# Nanobody substitutions at the ClpS interface

The target is the ATP-dependent Clp protease adaptor ClpS from Phycisphaerales bacterium: MPQDNESMPIDPPSFEESNETATATPELVEPIMDRLPPYAVLLHNDEVTDMLDVIETITDVTPLNRHRAVEVMLEAHMQGVSLVLTTHRELAELYMEQFESKGLTVTIEPAR

The starting nanobody, numbered sequentially along its chain: EVQLVESGGGLVQAGGSLRLSCVASGISIRYHELAWYRQPPGNERDWVATIIESVTRYADSVKGRFTVSRDNAKNTLYLQMNSLEPEDTATYYCWDEKYKIWGQGTLVTVSS

Folding the sequences together gives this model.
Amino acid sequence: MPQDNESMPIDPPSFEESNETATATPELVEPIMDRLPPYAVLLHNDEVTDMLDVIETITDVTPLNRHRAVEVMLEAHMQGVSLVLTTHRELAELYMEQFESKGLTVTIEPAR
Amino acid sequence: EVQLVESGGGLVQAGGSLRLSCVASGISIRYHELAWYRQPPGNERDWVATIIESVTRYADSVKGRFTVSRDNAKNTLYLQMNSLEPEDTATYYCWDEKYKIWGQGTLVTVSS
Repeated sequence: MPQDNESMPIDPPSFEESNETATATPELVEPIMDRLPPYAVLLHNDEVTDMLDVIETITDVTPLNRHRAVEVMLEAHMQGVSLVLTTHRELAELYMEQFESKGLTVTIEPAR
Repeated sequence: EVQLVESGGGLVQAGGSLRLSCVASGISIRYHELAWYRQPPGNERDWVATIIESVTRYADSVKGRFTVSRDNAKNTLYLQMNSLEPEDTATYYCWDEKYKIWGQGTLVTVSS
């Protein structure tokens, strides 16, 4: 019963009525979904890539300065994982792809 | 050949201070992740402090009492140990993460 009657948040054909003002932005019209949750970009420890190359990749891909990039790399090395930054989902996905293209392991998850 | 040689250990009374040195030869340590470890008598080696560039990290047991630093011109890593306690008695080793090498160790004995 994947889609049959009732389990959906909006149930019905009864009121497919949508009479909203088109000038409002989505955030203004739907207060329940004011904004999407932020996403954490997590760098995982890497025994293969030279530490200097990891630092340089972080500074090339993200707005972090070198001191912060060194901190992120060291924390990933010592703890297995490090928070690079928190941003909205679409940009977090772009960061993950950019890191992956350089051979680094990055995951994203909703921030709490 | 690549070597790390520690020095500066000795006998000191509780509350005293020592500065340990670790001189590297055959390599430049400028961009390396370097660390101090210690091995108390009859126990495993425990992490003490790490430095890479200007970023430092310390084990909780030594925070506020120990300071790691380096002098790139002298190719030397330092550990300044203040407010020493009998529990700090150990053989202290320096470690270079890039080359995966240890020094020979220097013994620190803190008497009560």

All structures and binding effects are computational predictions, not measurements.

## CDR2 and neighbouring CDR1

With p.Thr50Lys and p.Ser54Ala in CDR2, the binder's predicted engagement fades sharply. In the template, the best design so far, Thr50 rests against target Leu74 and Ser54 hydrogen-bonds to target His67. The variant has no reliable pose. A charge beside leucine or the missing hydroxyl could be responsible.

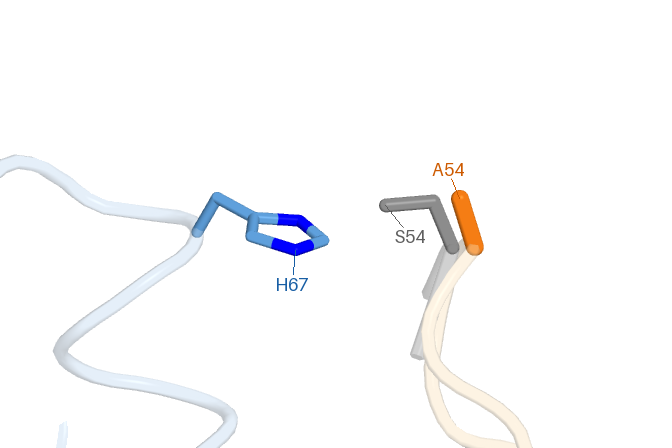
Binder p.Ser54Ala near target His67, overlaid on the earlier pose, with the old side chain gray, the new one orange and the target blue. Each close-up shows one of several predicted models, with close polar atoms joined by dashes; some don't hold up in repeat predictions, and the text doesn't count them.

The next step, p.Glu33His in CDR1, is predicted to bind far more loosely. Glu33 lies against target Met51, whereas the histidine variant cannot be placed with confidence. A rigid ring may fit poorly where a flexible chain is accommodated.

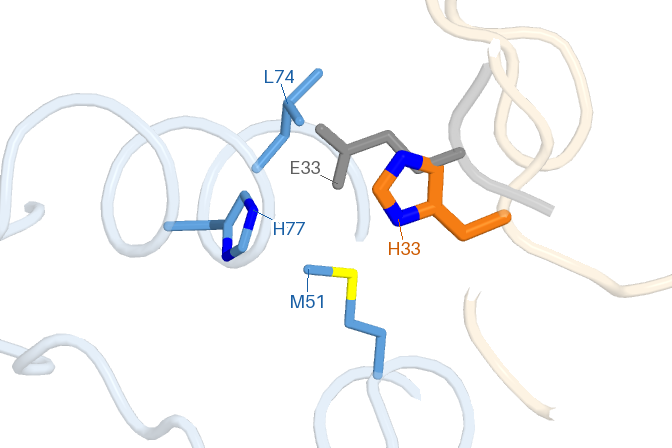
Binder p.Glu33His with target Met51, Leu74 and His77.

The pair p.Thr50Arg and p.Ile52Tyr merits a look because it severely impairs predicted binding. Thr50 and Ile52 both meet target Leu74, and Ile52 also covers target Val70. No dependable pose remains, and either larger side chain may crowd this hydrophobic patch.

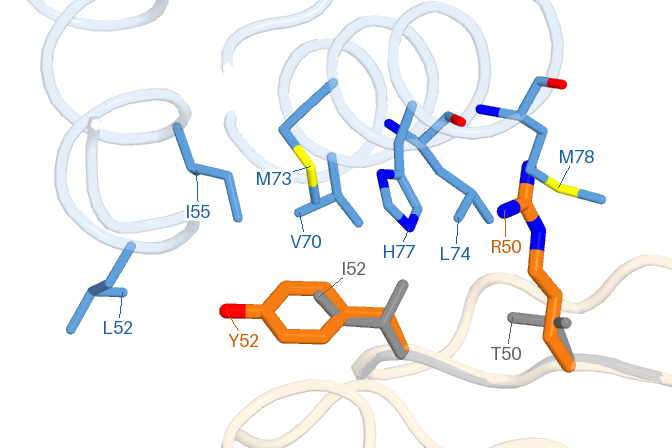
Binder p.Thr50Arg and p.Ile52Tyr, overlaid on the earlier pose, around target Val70, Met73 and Leu74.

With p.Arg57Asn installed in CDR2, the binder is expected to be far inferior. Arg57 reaches target Met78, but the variant's placement is uncertain. Asparagine may lack the length or charge suited to a surface bearing both hydrophobic and acidic residues.

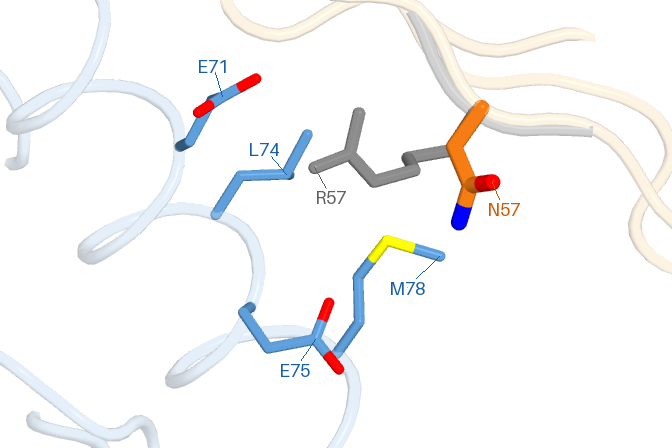
Binder p.Arg57Asn, overlaid on the earlier pose, near target Glu71, Leu74, Glu75 and Met78.

In the presence of p.Ser54Thr and the CDR3 substitution p.Lys100Gln, predicted binding appears diminished. Thr54 preserves the hydrogen bond to target His67, and neither Lys100 nor Gln100 makes a lasting target contact. The contacts leave this decline unexplained.

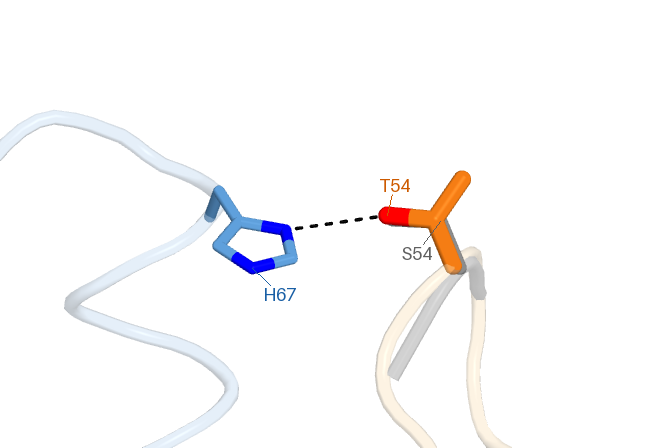
Binder p.Ser54Thr beside target His67.

With p.Ser54Val, engagement likely drops steeply. Valine resembles threonine in shape but cannot hydrogen-bond to target His67 through its side chain, and no trustworthy pose emerges. Position 54 therefore seems to need a polar group.

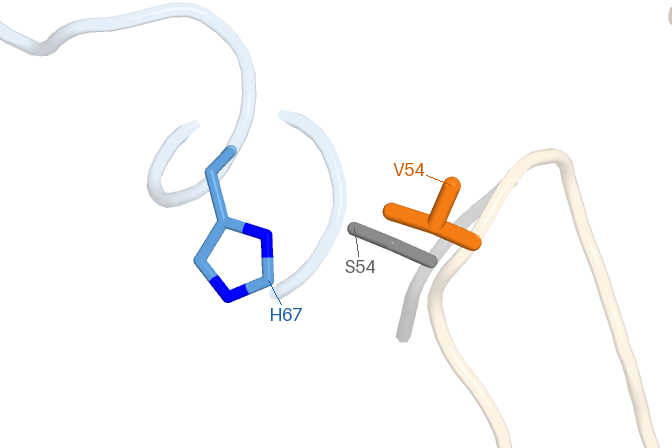
Binder p.Ser54Val beside target His67.

## The CDR3 edge and the hydrophobic patch

The CDR3 pair p.Glu97Asp and p.Tyr99Asn is predicted to bind more tightly. Glu97 presses against target His77, while the shorter Asp97 only grazes target Met51 and His77. Position 99 has no persistent contact before or after. The contacts do not account for the gain, and both substitutions enter the template.

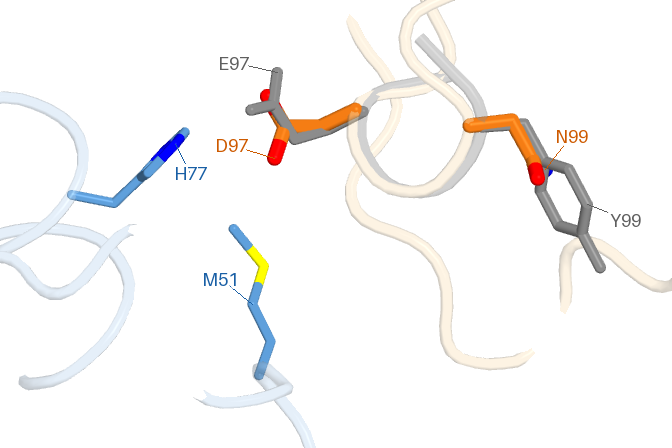
Binder p.Glu97Asp and p.Tyr99Asn with target Met51 and His77.

Combining p.Ile52Val with p.Asp97Leu is of interest because it impairs predicted binding. Val52 adds target Met51 and Met73 to its contacts with Val70 and Leu74, and Leu97 settles against target His77. However, binder Lys98 loses its salt bridge to target Asp50, while binder Arg57 switches its bridge from target Glu71 to Glu75 and gains target Leu74. The added hydrophobic contact may not repay this rearrangement.

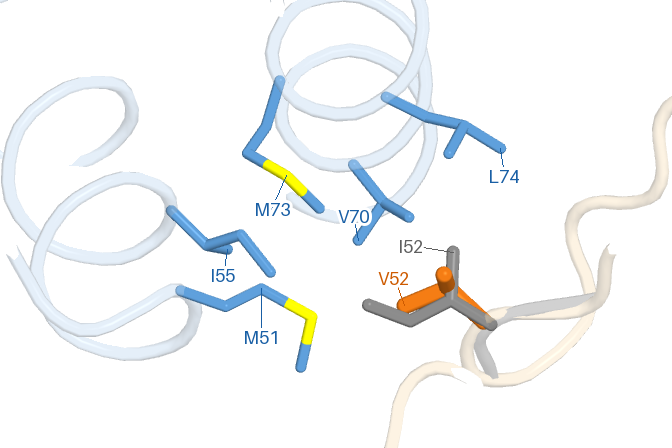
Binder p.Ile52Val among target Met51, Val70, Met73 and Leu74.

Installing p.Ser54Asp yields a superior binder in the prediction. Aspartate keeps serine's hydrogen bond to target His67. Its carboxylate is a strong acceptor and may also benefit from the positive charge of nearby target Arg66. Asp54 is carried forward.

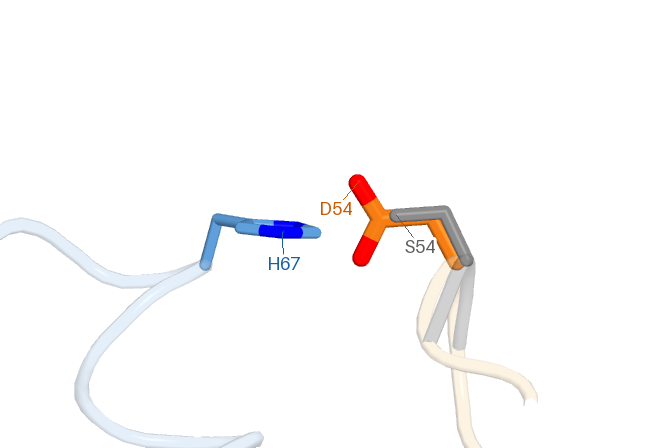
Binder p.Ser54Asp beside target His67.

With p.Glu33Leu and p.Ile52Leu present, predicted binding appears enhanced. Leu33 retains Glu33's contacts with target Met51 and Leu74 and replaces a hydrogen bond to target His77 with packing. Leu52 keeps target Val70 and Leu74 and adds Met73. Binder Val55 also gains target Leu74, although binder Arg57 loses its bridge to target Glu71. Better nonpolar coverage plausibly explains the gain, but neither leucine can be credited alone. Both join the template.

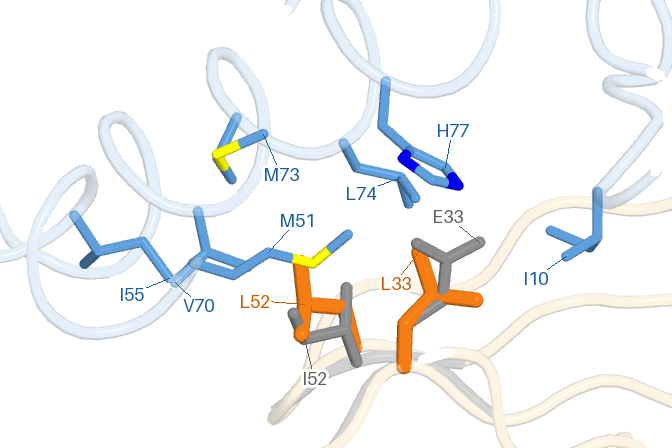
Binder p.Glu33Leu and p.Ile52Leu, with the old binder overlaid on the new pose, against target Met51, Val70, Met73, Leu74 and His77.

The p.Arg57Val variant's engagement likely falls considerably. Arg57 now rests on target Leu74, whereas Val57 touches target Glu71, Leu74 and Glu75 in a shifted pose. Binder Trp47 and Val55 gain contacts, but binder Tyr31, Leu33 and Glu53 lose their packing against target Leu52, His77 and Val70, respectively. As with asparagine, a short, neutral side chain seems a poor replacement beside these glutamates.

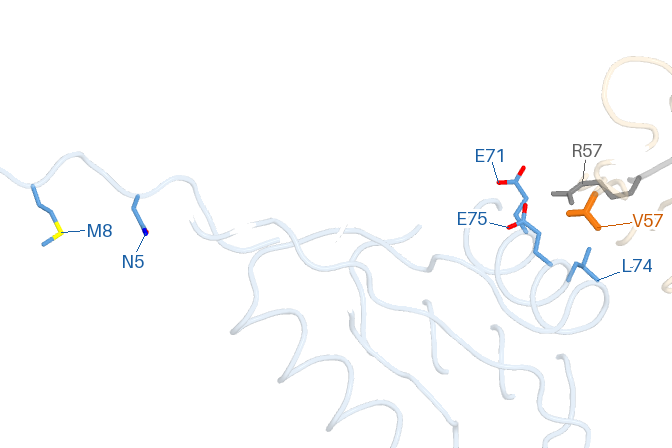
Binder p.Arg57Val near target Glu71, Leu74 and Glu75.

Together, p.Leu33Ile and p.Asp97Gly are predicted to bind much more loosely. Ile33 keeps leucine's contacts with target Met51, Leu74 and His77, and Gly97 gives up only aspartate's light touch. These changes hardly explain so large a loss, though isoleucine's branching or a more flexible CDR3 could contribute.

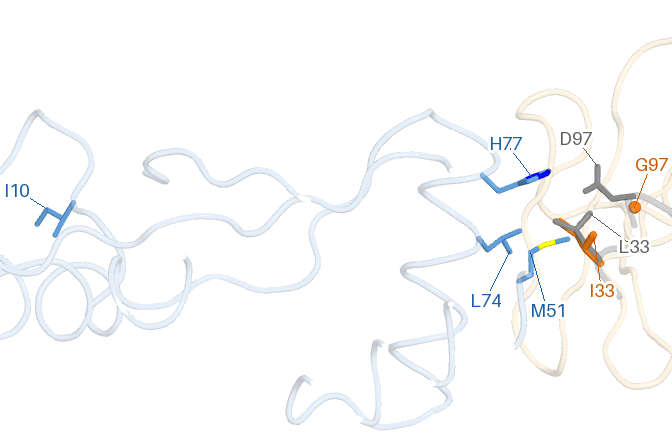
Binder p.Leu33Ile and p.Asp97Gly with target Met51, Leu74 and His77.

## CDR3 and the interface margins

The CDR3 substitution p.Lys98Leu deserves attention because it weakens predicted binding. Lys98 forms a salt bridge with target Asp50, while Leu98 makes no stable target contact. This acidic loop residue appears to favor a positive partner.

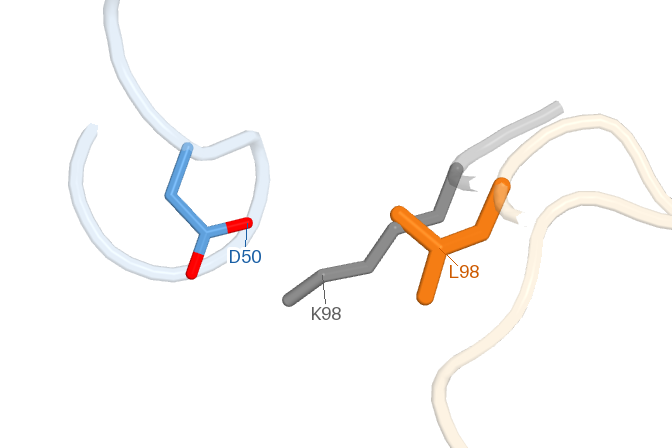
Binder p.Lys98Leu near target Asp50.

With p.Asp97Arg in place, the binder is expected to be inferior. Where Asp97 only brushes target Met51 and His77, Arg97 lies against both and forms a salt bridge with target Glu47. The pose also moves, suggesting that accommodating the long side chain costs more than its contacts return.

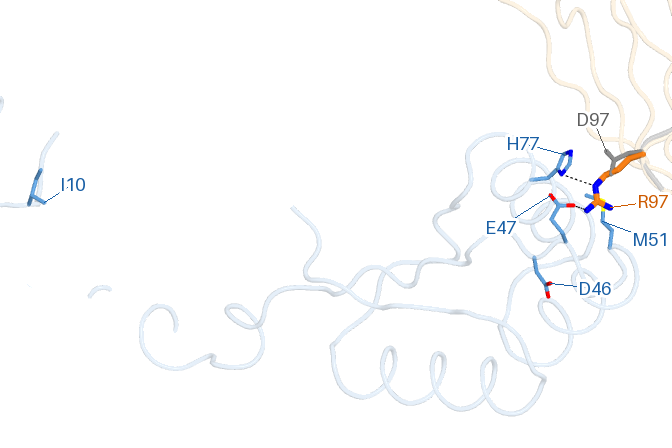
Binder p.Asp97Arg with target Glu47, Met51 and His77.

In the presence of p.Trp95Gly in CDR3, predicted binding appears reduced. Neither residue contacts the target consistently, yet the pose shifts and binder Lys98 loses its bridge to target Asp50. Tryptophan probably acts indirectly by supporting the loop.

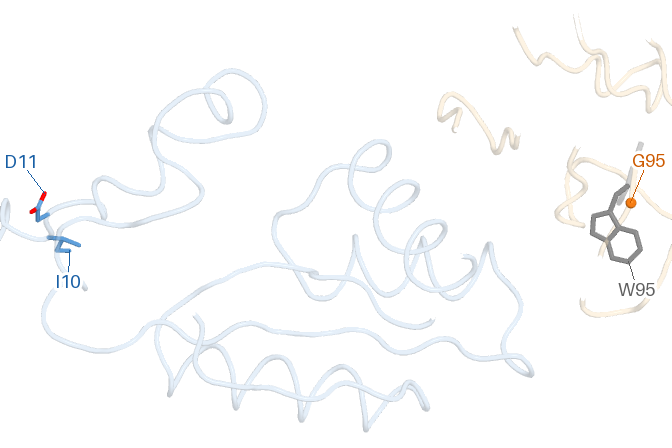
Binder p.Trp95Gly with target Ile10 and Asp11.

With p.Ala35Leu in CDR1 and p.Asp54Ser, engagement likely weakens greatly. Ser54 keeps the hydrogen bond to target His67 but loses aspartate's packing against it. Position 35 stays clear of the target, although binder Leu52 loses target Leu74 and binder Arg57 regains its bridge to target Glu71. Reversing the earlier aspartate gain probably contributes, and Leu35 may also disturb neighbouring side chains.

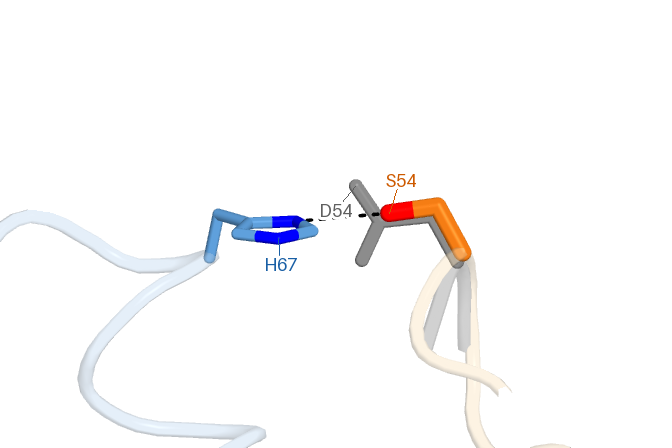
Binder p.Asp54Ser beside target His67.

## The resulting interface

The best design carries p.Glu33Leu, p.Ile52Leu, p.Ser54Asp, p.Glu97Asp and p.Tyr99Asn. It is predicted to bind far better than the starting nanobody, with a confidently modelled interface.

Its sequence is: EVQLVESGGGLVQAGGSLRLSCVASGISIRYHLLAWYRQPPGNERDWVATILEDVTRYADSVKGRFTVSRDNAKNTLYLQMNSLEPEDTATYYCWDDKNKIWGQGTLVTVSS

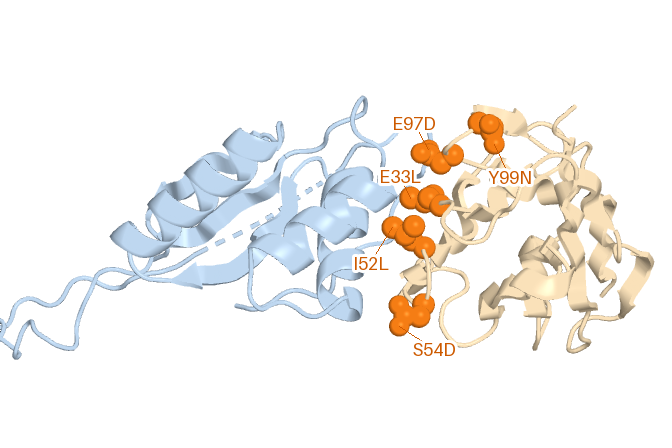
The final complex, with the target pale blue, the binder pale orange and side chains that differ from the start shown as orange spheres.

The predictions favor aliphatic coverage of the target's helical patch at Met51, Val70, Met73 and Leu74. Binder Leu33 and Leu52, introduced together, supply it alongside Val55, while binder Tyr31 and Trp47 cover target Leu52 and Met78.

Around this patch, they favor complementary charges. Binder Glu53 pairs with target Arg66, and Asp54 suits target His67 better than serine or valine. Binder Lys98 and Lys100 pair with target Asp50 and Glu47. Within the binder, long, basic Arg57, short, acidic Asp97 and the apparently supporting Trp95 are best retained.

The predictions disfavor histidine at binder position 33, nonpolar residues at 54 and 98, short neutral residues at 57, arginine at 97 and glycine at 95. Long basic residues at 50 and tyrosine at 52 are also suspect, though they appear only in paired substitutions. Added contacts bring no predicted benefit in the variants whose pose shifts.